Scientist: The surface this antibody Fv covers combines a helical stretch, several strands and nearby loops, with acidic side chains scattered among nonpolar ones. It belongs to a bacterial HicB family antitoxin from a type II toxin-antitoxin system.

The target sequence is: MLTYKAMYKYFDDGIHAEVLDFPGVISCGANLDEARKMLASALVDMAETNLLHGEPLPIPDPNITDSEADLEELIII

The starting heavy and light chains, each numbered sequentially, are: VH: EVQLVQSGAEVKKPGSSVKVSCKASGGTFSDYSISWVRQAPGQGLEWMGGIIPIVDMTNYAQKFQGRVTITADESTSTAYMELSSLRSEDTAVYYCARGRHFEPLYLESWGQGTLVTVSS VL: NFMLTQPHSVSESPGKTVTISCTRSSGSIGNYDVYWYQQRPGSAPTTVIYRDKYRPSGVPDRFSGSIDSSSNSASLTISGLKTEDEADYYCQSLERFTLELVFGGGTKLTVL

Computed backbone of the complex, before any changes:
């Protein structure tokens, strides 16, 4: 079980979501619940792609943060 | 196995609008994102925007904001791109491309392209 | 926004190896995945590399992708060049927050 850091940024017409310590895991949603679900799906898919190709997963950075985030929270794979 | 079939070529006058369709077959339409990319004669690829039907979200390149409208009809598995206030510079081949809703950067499959000619 | 800069053209003989560069003007190229598309004359683009280095099913293993963080660039390498590889090649990456997809200017590969 690996724990990564999700960030969310709010815009007028949606929410940007990404996993700060897993570059390339990006999603969005019309609201926070959708953004969370889409990001969790993206994280699983990107992690499975790494493993399918024999590539390691990024090492989690529990201290990672981004000043652009409106919300940061843990996301578990 | 997903195939994207676009509507036929169009000739338009400046100031008018064009609406190009993109029908997806093979797979679940709602699980995908659809992007629109254009290419003027002899030029490179330019992303215009996209739609993620499952979350009913659209995203437009800033250059086209206000002139482009991207929609989808899940019941017919068809996406649409409408470009208004056409100018001669909008003469291009317009492509739709499919990605996954959680990986919109990946343009996995491409339609055959639709030539739109804008002439005075 | 950032730009992705590619050479306008490259040429090489059949059987040789060519590398096409794609340099990102701002932001770290390693933070966002890079995709490569091949476009033969009169045809729609097709994907030859996704997520920096992976090949879709059906793409020959002589196509490879790499990232060089020190030059802030991605590269598409085609070994064992064939005449059928003659095409335009585009790199693509992401503008954060706006999520705009940005294409490089394209590189015309000629196989002499």
């Amino acid at each position: 079980m690996l724990t990564y850091k999700a960030m969310y940024k709010y815009f007028d017409d949606g929410i940007h979501a990404e996993v700060l310590d897993f570059p390339g895991v990006i999603s969005c949603g019309a609201n926070l619940d959708e953004a969370r679900k889409m990001l969790a799906s993206a994280l699983v898919d990107m992690a499975e792609t790494n493993l399918l190709h024999g590539e390691p997963l990024p090492i989690p950075d529990p201290n990672i943060t981004d000043s652009e985030a409106d919300l940061e929270e843990l996301i578990i794979i | 196995e997903v195939q994207l079939v676009q509507s036929g070529a169009e000739v338009k006058k400046p100031g008018s609008s064009v609406k190009v369709s993109c029908k997806a077959s093979g797979g679940t339409f709602s699980d995908y994102s659809i992007s629109w990319v254009r290419q003027a004669p002899g030029q490179g690829l330019e992303w215009m925007g996209g739609i993620i039907p499952i979350v009913d979200m659209t995203n437009y390149a800033q250059k086209f904001q206000g002139r482009v409208t991207i929609t989808a009809d899940e019941s017919t598995s068809t996406a649409y791109m409408e470009l208004s206030s056409l100018r001669s510079e909008d003469t291009a081949v317009y492509y739709c491309a499919r990605g996954r809703h959680f990986e919109p950067l990946y343009l996995e499959s491409w339609g055959q392209g639709t030539l739109v000619t804008v002439s005075s | 926004n950032f730009m992705l800069t590619q050479p306008h053209s490259v040429s090489e003989s059949p059987g040789k190896t060519v590398t096409i560069s794609c340099t990102r003007s701002s932001g770290s190229i390693g933070n966002y995945d890079v995709y490569w598309y091949q476009q033969r004359p009169g045809s729609a683009p097709t994907t030859v590399i996704y997520r920096d280095k992976y090949r879709p099913s059906g793409v020959p293993d002589r196509f490879s992708g790499s990232i060089d963080s020190s030059s802030n660039s991605a590269s598409l390498t085609i070994s064992g060049l064939k005449t059928e590889d003659e095409a335009d090649y585009y790199c693509q990456s992401l503008e954060r927050f706006t999520l705009e997809l940005v294409f490089g200017g394209g590189t015309k590969l000629t196989v002499l």

Colleague: Every structure and binding effect we discuss is inferred by computation, and none is observed experimentally.

Scientist: What happens with heavy I52Y/light R96T?

Colleague: It is predicted to be very harmful. In the starting design, light Arg96 in CDR-L3 forms salt bridges with target Glu18 and Asp66, while heavy Ile52 in CDR-H2 only grazes target Cys28. The mutant cannot be placed reliably. Losing the positive charge is a plausible cause, but the bulky tyrosine may contribute.

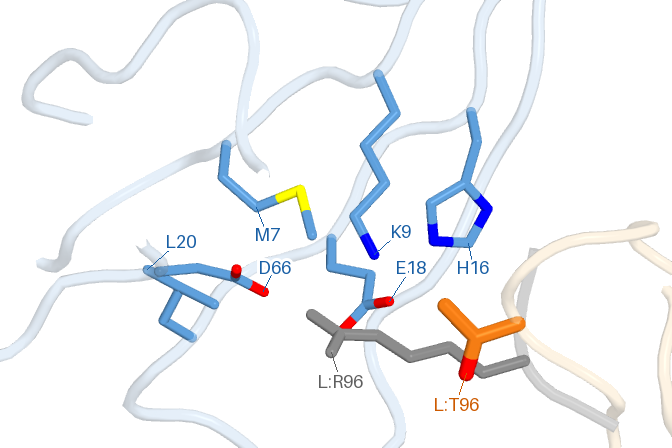
Light R96T is shown near target Glu18 and Asp66, with the old side chain gray, the new one orange and target residues blue. In every panel, a dashed line is a polar contact in that particular model; the text goes by what most predictions agree on, which may be fewer bonds.

Scientist: And heavy I52V alone?

Colleague: That is predicted to be neutral. Valine is one carbon shorter, and the faint contact with target Cys28 gives way to no lasting contact, suggesting that it contributes little. The starting design remains the incumbent, our best so far.

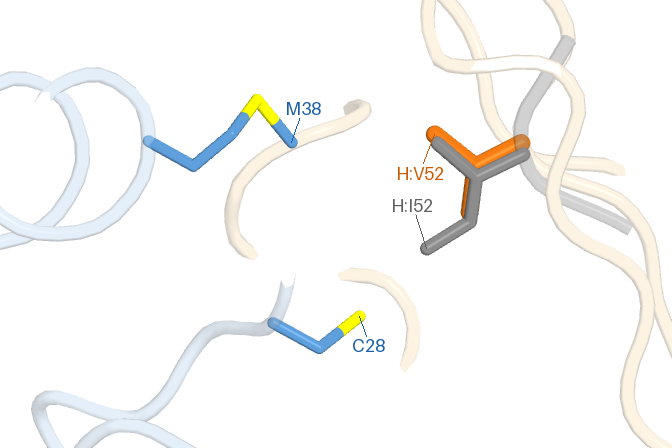
Heavy I52V is shown with target Cys28 and Met38.

Scientist: What about light F97M?

Colleague: Computed binding goes down. Light Phe97 in CDR-L3 rests against target Lys9, Phe11, His16 and Glu68, and with methionine the binding arrangement becomes uncertain. This patch, mostly on strands, probably suits a broad ring better than a flexible chain.

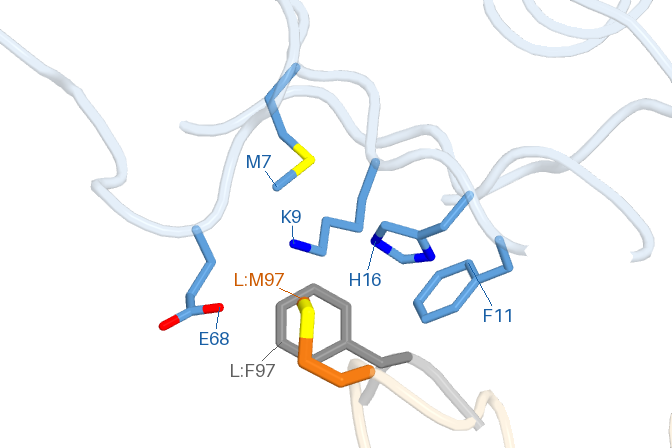
Light F97M is shown with target Lys9, Phe11, His16 and Glu68.

Scientist: How does heavy F102S/light F97W fare?

Colleague: The modelled interface improves, and this mutant becomes the incumbent. Light Trp97 keeps the phenylalanine's partners and also reaches target Met7. In CDR-H3, heavy Phe102 lies against target Ala42 and Asp45; serine keeps the alanine contact and hydrogen bonds to the aspartate. Elsewhere, light Arg96 and Leu99 gain packing against target Glu18 and Cys28 respectively, while heavy Met57 leaves target Ala30. Either substitution, or both, could account for the gain.

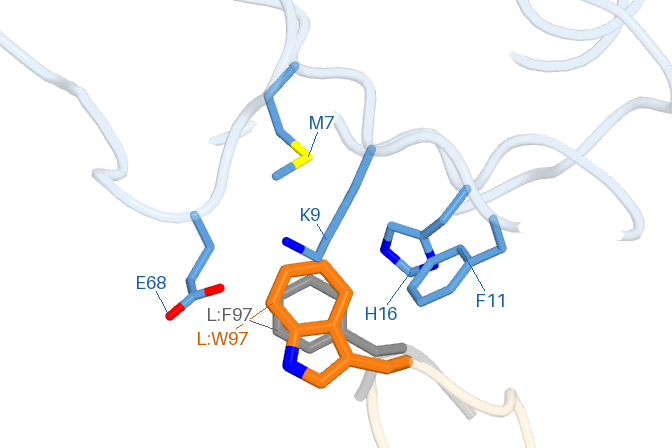
Light F97W is shown with target Met7, Lys9, Phe11, His16 and Glu68.

Scientist: What does light Y54N/R96L do?

Colleague: It is predicted to weaken binding greatly. Light Tyr54 in CDR-L2 covers target Thr49, His53 and Glu55. Light Arg96 has its salt bridges and a backbone hydrogen bond to target His16. No dependable arrangement emerges for the mutant, which removes both an aromatic surface and a charge, so their costs cannot be separated.

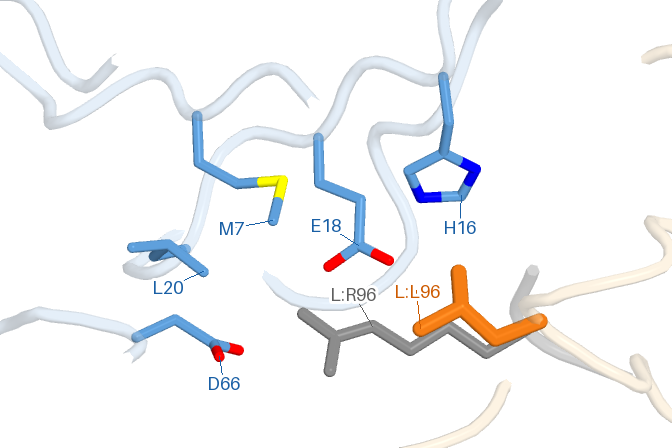
Light R96L is laid onto the earlier design's pose near target His16, Glu18 and Asp66.

Scientist: And heavy S102K?

Colleague: It is predicted to be deleterious. Lysine lies along target Ser41, Ala42 and Asp45, but trades serine's hydrogen bond to Asp45 for one to Ser41 and forms no salt bridge. Light Tyr32 gains a hydrogen bond to target Glu18, while light Leu99 loses target Cys28 and heavy Glu103 sits near the like-charged target Asp45. A short hydroxyl side chain seems to fit this helix better.

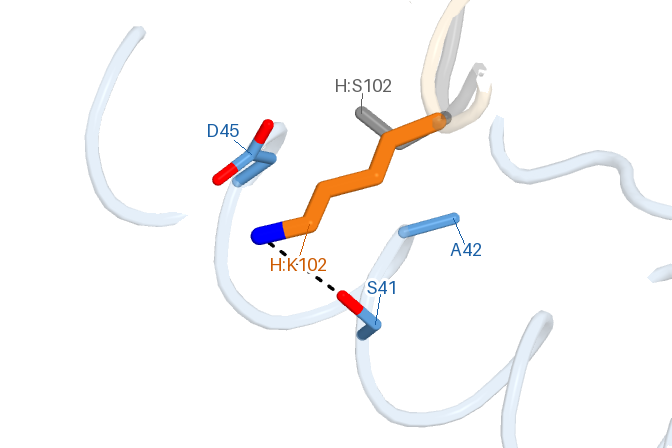
Heavy S102K is shown with target Ser41, Ala42 and Asp45.

Scientist: What comes of heavy E103Y/light R96N?

Colleague: The modelled interface deteriorates sharply. Light Asn96 only brushes target Glu18, losing arginine's salt bridges and the bond to target His16. Heavy residue 103 in CDR-H3 exchanges contact with target Met46 for Ser27, and heavy His101 gains a hydrogen bond to target Ser41. The missing charge pairing is a likely cause, though it is not isolated.

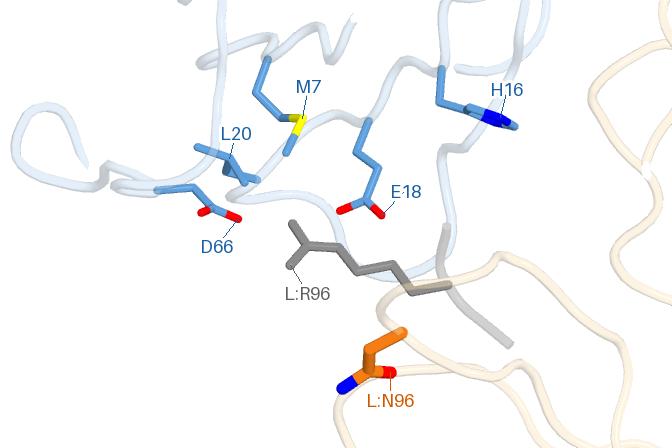
Light R96N is shown with target His16, Glu18 and Asp66.

Scientist: How about light R51H?

Colleague: Computed binding goes up, and the substitution is carried forward. Light Arg51 in CDR-L2 touches target Met46 and Thr49 and hydrogen bonds to the Met46 backbone and Asn50. Histidine keeps only the packing against Met46, which heavy Glu103 no longer touches. Light Tyr54, however, now hydrogen bonds to target Asn50. The compact ring may let its neighbor settle better, although the contacts alone do not explain the gain.

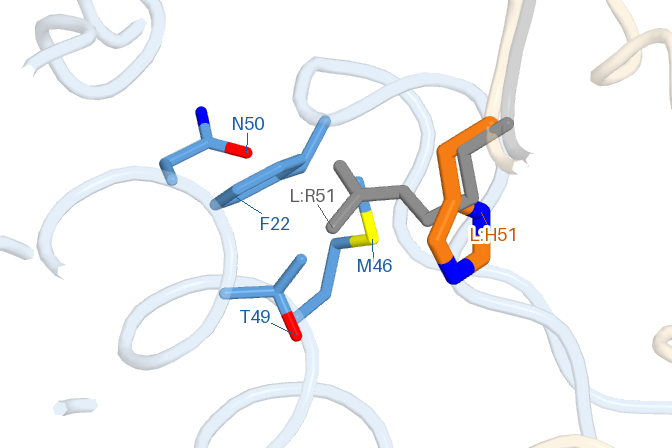
Light R51H is shown with target Met46, Thr49 and Asn50.

Scientist: What is the effect of heavy S102I?

Colleague: It is predicted to be harmful. Isoleucine still meets target Ser41, Ala42 and Asp45, but has no hydroxyl to donate a hydrogen bond to the aspartate, which probably matters. Light Tyr50 also loses its contact with target Thr49 and its hydrogen bond to target His53.

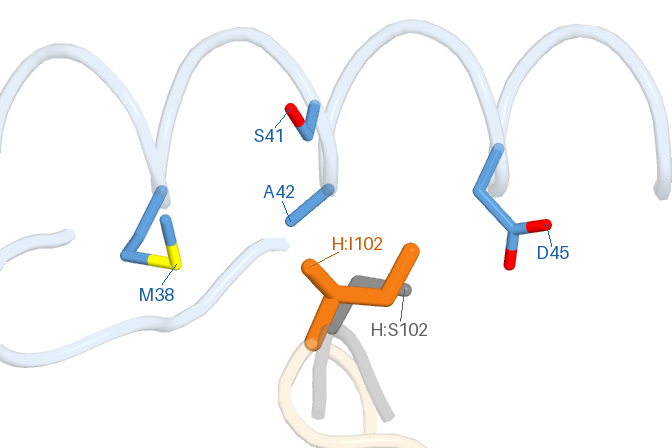
Heavy S102I is shown with target Ser41, Ala42 and Asp45.

Scientist: And heavy M57D/light W97E?

Colleague: Computed binding goes down steeply. Heavy Met57 in CDR-H2 lies over target Cys28 and Gly29, and light Trp97 covers the patch around target Phe11. The mutant's placement is uncertain. Both substitutions replace nonpolar bulk with carboxylates, which are costly to bury and may be repelled by this acidic target.

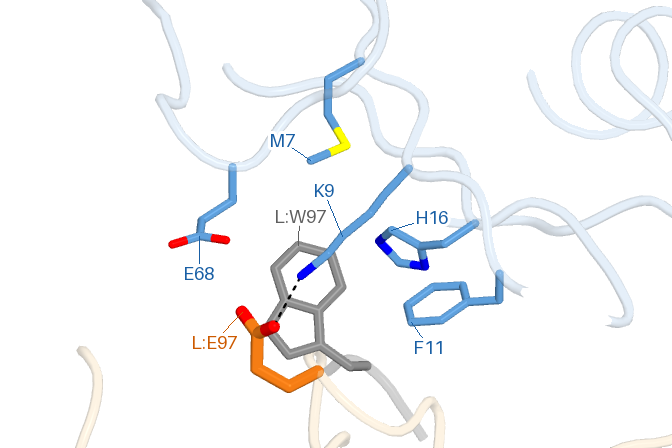
Light W97E is shown with target Met7, Lys9, Phe11, His16 and Glu68.

Scientist: What happens with heavy V55I?

Colleague: It is predicted to be beneficial and joins the incumbent. At this CDR-H2 position, valine and isoleucine both lean on target Glu34 and Met38. With the partners unchanged, my inference is that the extra carbon fills the space against the helix more snugly.

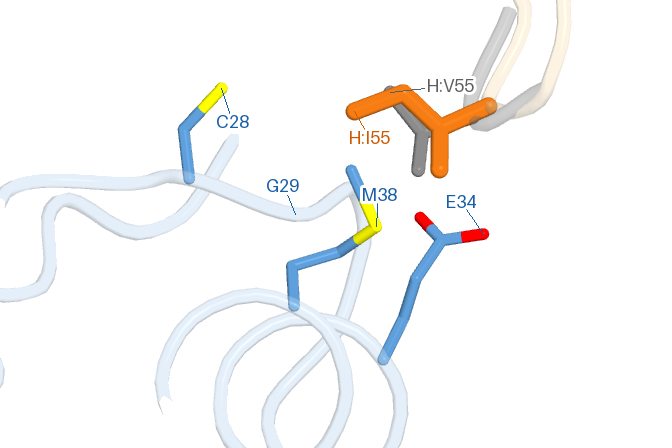
Heavy V55I is shown with target Cys28, Glu34 and Met38.

Scientist: How does heavy S102T do?

Colleague: It is predicted to strengthen binding, so it is kept too. Threonine preserves serine's contacts with target Ser41 and Ala42 and its hydrogen bond to Asp45, and adds packing against that aspartate. It seems to supply a little more surface while retaining the hydroxyl that isoleucine and lysine lack.

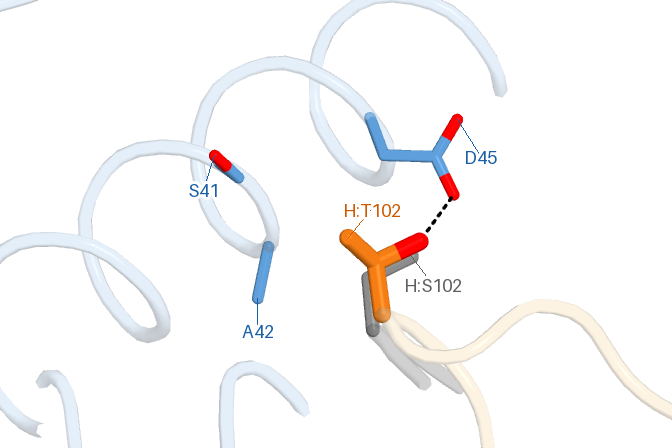
Heavy S102T is shown with target Ser41, Ala42 and Asp45.

Scientist: What about light R96F/W97S?

Colleague: The pair is predicted to be severely deleterious, and no trustworthy complex emerges. Phenylalanine cannot replace arginine's salt bridges to target Glu18 and Asp66, and serine is too small to span tryptophan's patch. A ring at the adjacent position apparently does not compensate.

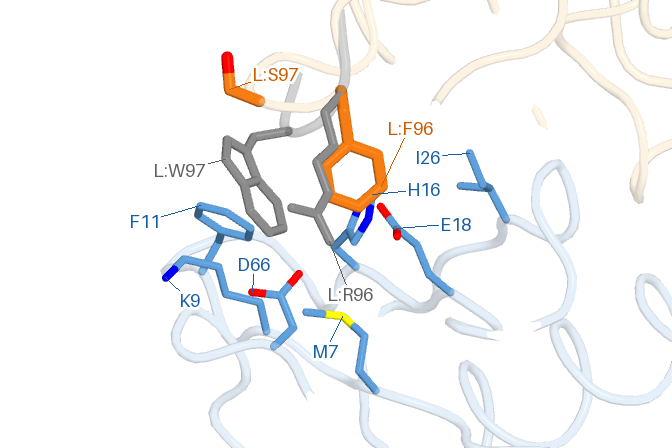
Light R96F/W97S is laid onto the earlier design's pose near target Phe11, His16, Glu18 and Asp66.

Scientist: And light Y50N?

Colleague: The modelled interface deteriorates. Although light Tyr50 is a framework residue, it sits against target Thr49 and His53 and hydrogen bonds to the histidine. Asparagine makes no persistent contact, presumably because its polar group cannot reach as far.

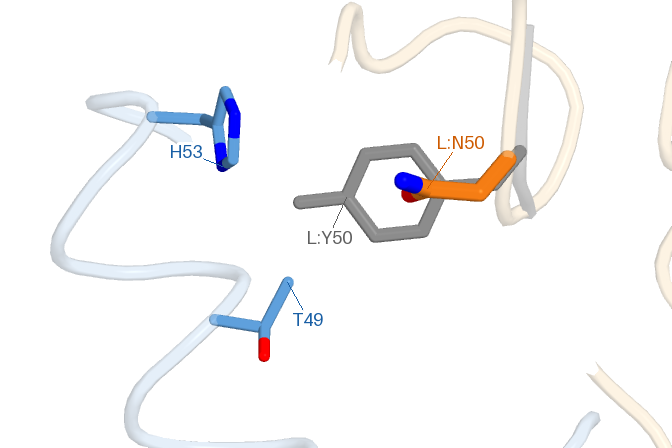
Light Y50N is shown with target Thr49 and His53.

Scientist: What does heavy T102E/light H51R give?

Colleague: It is predicted to weaken binding substantially. Heavy Glu102 touches only target Ser41, losing Ala42 and Asp45, perhaps through repulsion from the aspartate. Light Arg51 keeps target Met46 and adds packing and a hydrogen bond to Thr49, and light Tyr32 gains target Ile26. However, light Tyr50 loses its packing and light Tyr54 its bond to target Asn50. Since H51R reverses an earlier gain, both substitutions may contribute.

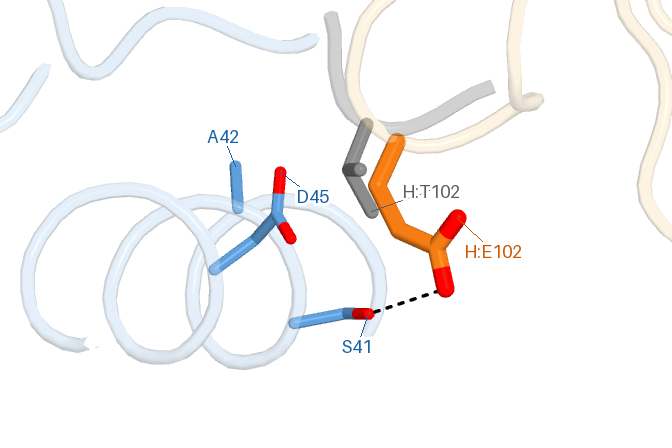
Heavy T102E is shown with target Ser41, Ala42 and Asp45.

Scientist: How about heavy E103K?

Colleague: Computed binding is essentially unchanged, and the incumbent stays. Glutamate sits near the like charge of target Asp45, whereas lysine forms a salt bridge with it and both touches and hydrogen bonds to target Thr49. Those contacts do not explain the result; the cost of desolvating and ordering lysine may offset them.

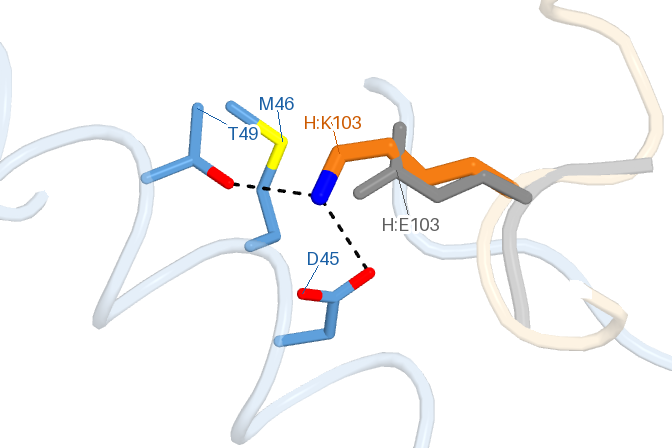
Heavy E103K is shown with target Asp45, Met46 and Thr49.

Scientist: And heavy I52M?

Colleague: It is predicted to be harmless, but brings no gain and is not kept. Isoleucine skims target Cys28 and Met38, and methionine skims only Cys28. As with valine, a modest nonpolar change here seems to matter little.

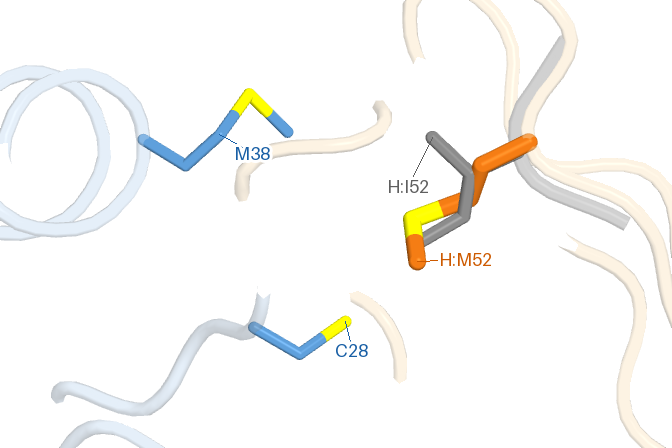
Heavy I52M is shown with target Cys28 and Met38.

Scientist: What happens with light R55F?

Colleague: Computed binding goes down. Both residues at this CDR-L2 position make only glancing contact with target His53, so the contacts offer no explanation. Losing a positive charge near an acidic target is one possibility.

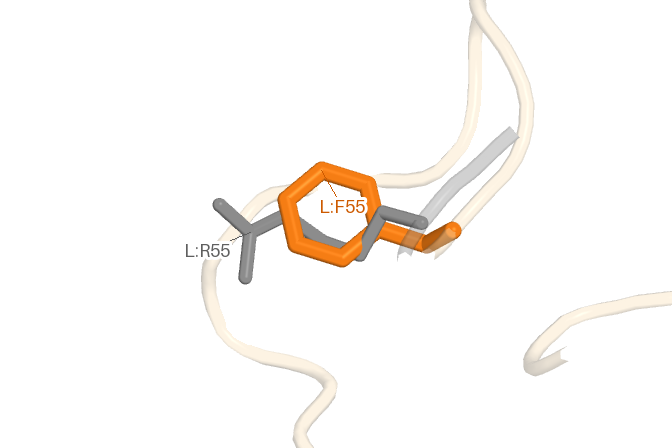
Light R55F is shown with no target residue close enough to be drawn.

Scientist: Which design ranks highest overall?

Colleague: The one carrying heavy V55I/F102T and light R51H/F97W. Its modelled interface improves greatly over the start and is predicted with confidence.

Its sequences are: VH: EVQLVQSGAEVKKPGSSVKVSCKASGGTFSDYSISWVRQAPGQGLEWMGGIIPIIDMTNYAQKFQGRVTITADESTSTAYMELSSLRSEDTAVYYCARGRHTEPLYLESWGQGTLVTVSS VL: NFMLTQPHSVSESPGKTVTISCTRSSGSIGNYDVYWYQQRPGSAPTTVIYHDKYRPSGVPDRFSGSIDSSSNSASLTISGLKTEDEADYYCQSLERWTLELVFGGGTKLTVL

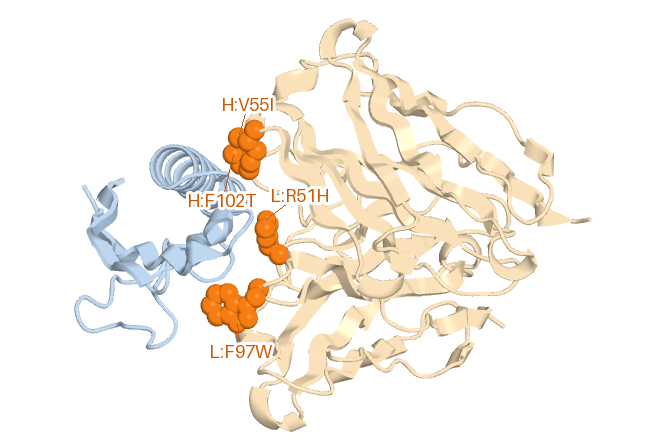
The whole final complex is shown with the target pale blue, the binder pale orange and the side chains that differ from the start as orange spheres.

Scientist: So what does this target want from a binder?

Colleague: On the strand side, the predictions favor a large aromatic at light 97, against target Phe11 and its neighbors. They also favor arginine at light 96, pairing with target Glu18 and Asp66, though it is only ever replaced alongside another substitution.

Along the helix, they favor isoleucine at heavy 55 against target Glu34 and Met38, and a small hydroxyl residue, preferably threonine, at heavy 102 facing target Asp45. Histidine is preferred over arginine at light 51 beside target Met46, with tyrosines at light 50 and 54 covering target Thr49 and His53. The best model also retains heavy Met57 over target Cys28, heavy His101 against target Met38, and salt bridges from heavy Arg100 to target Asp45 and light Lys53 to target Glu55.

The predictions argue against stripping those aromatic rings, replacing light Arg55 with phenylalanine, or putting lysine or isoleucine at heavy 102. Paired substitutions also caution against acids at heavy 57, heavy 102 and light 97. Heavy 52 tolerates valine or methionine and heavy 103 tolerates lysine, where even a new salt bridge leaves predicted binding about the same.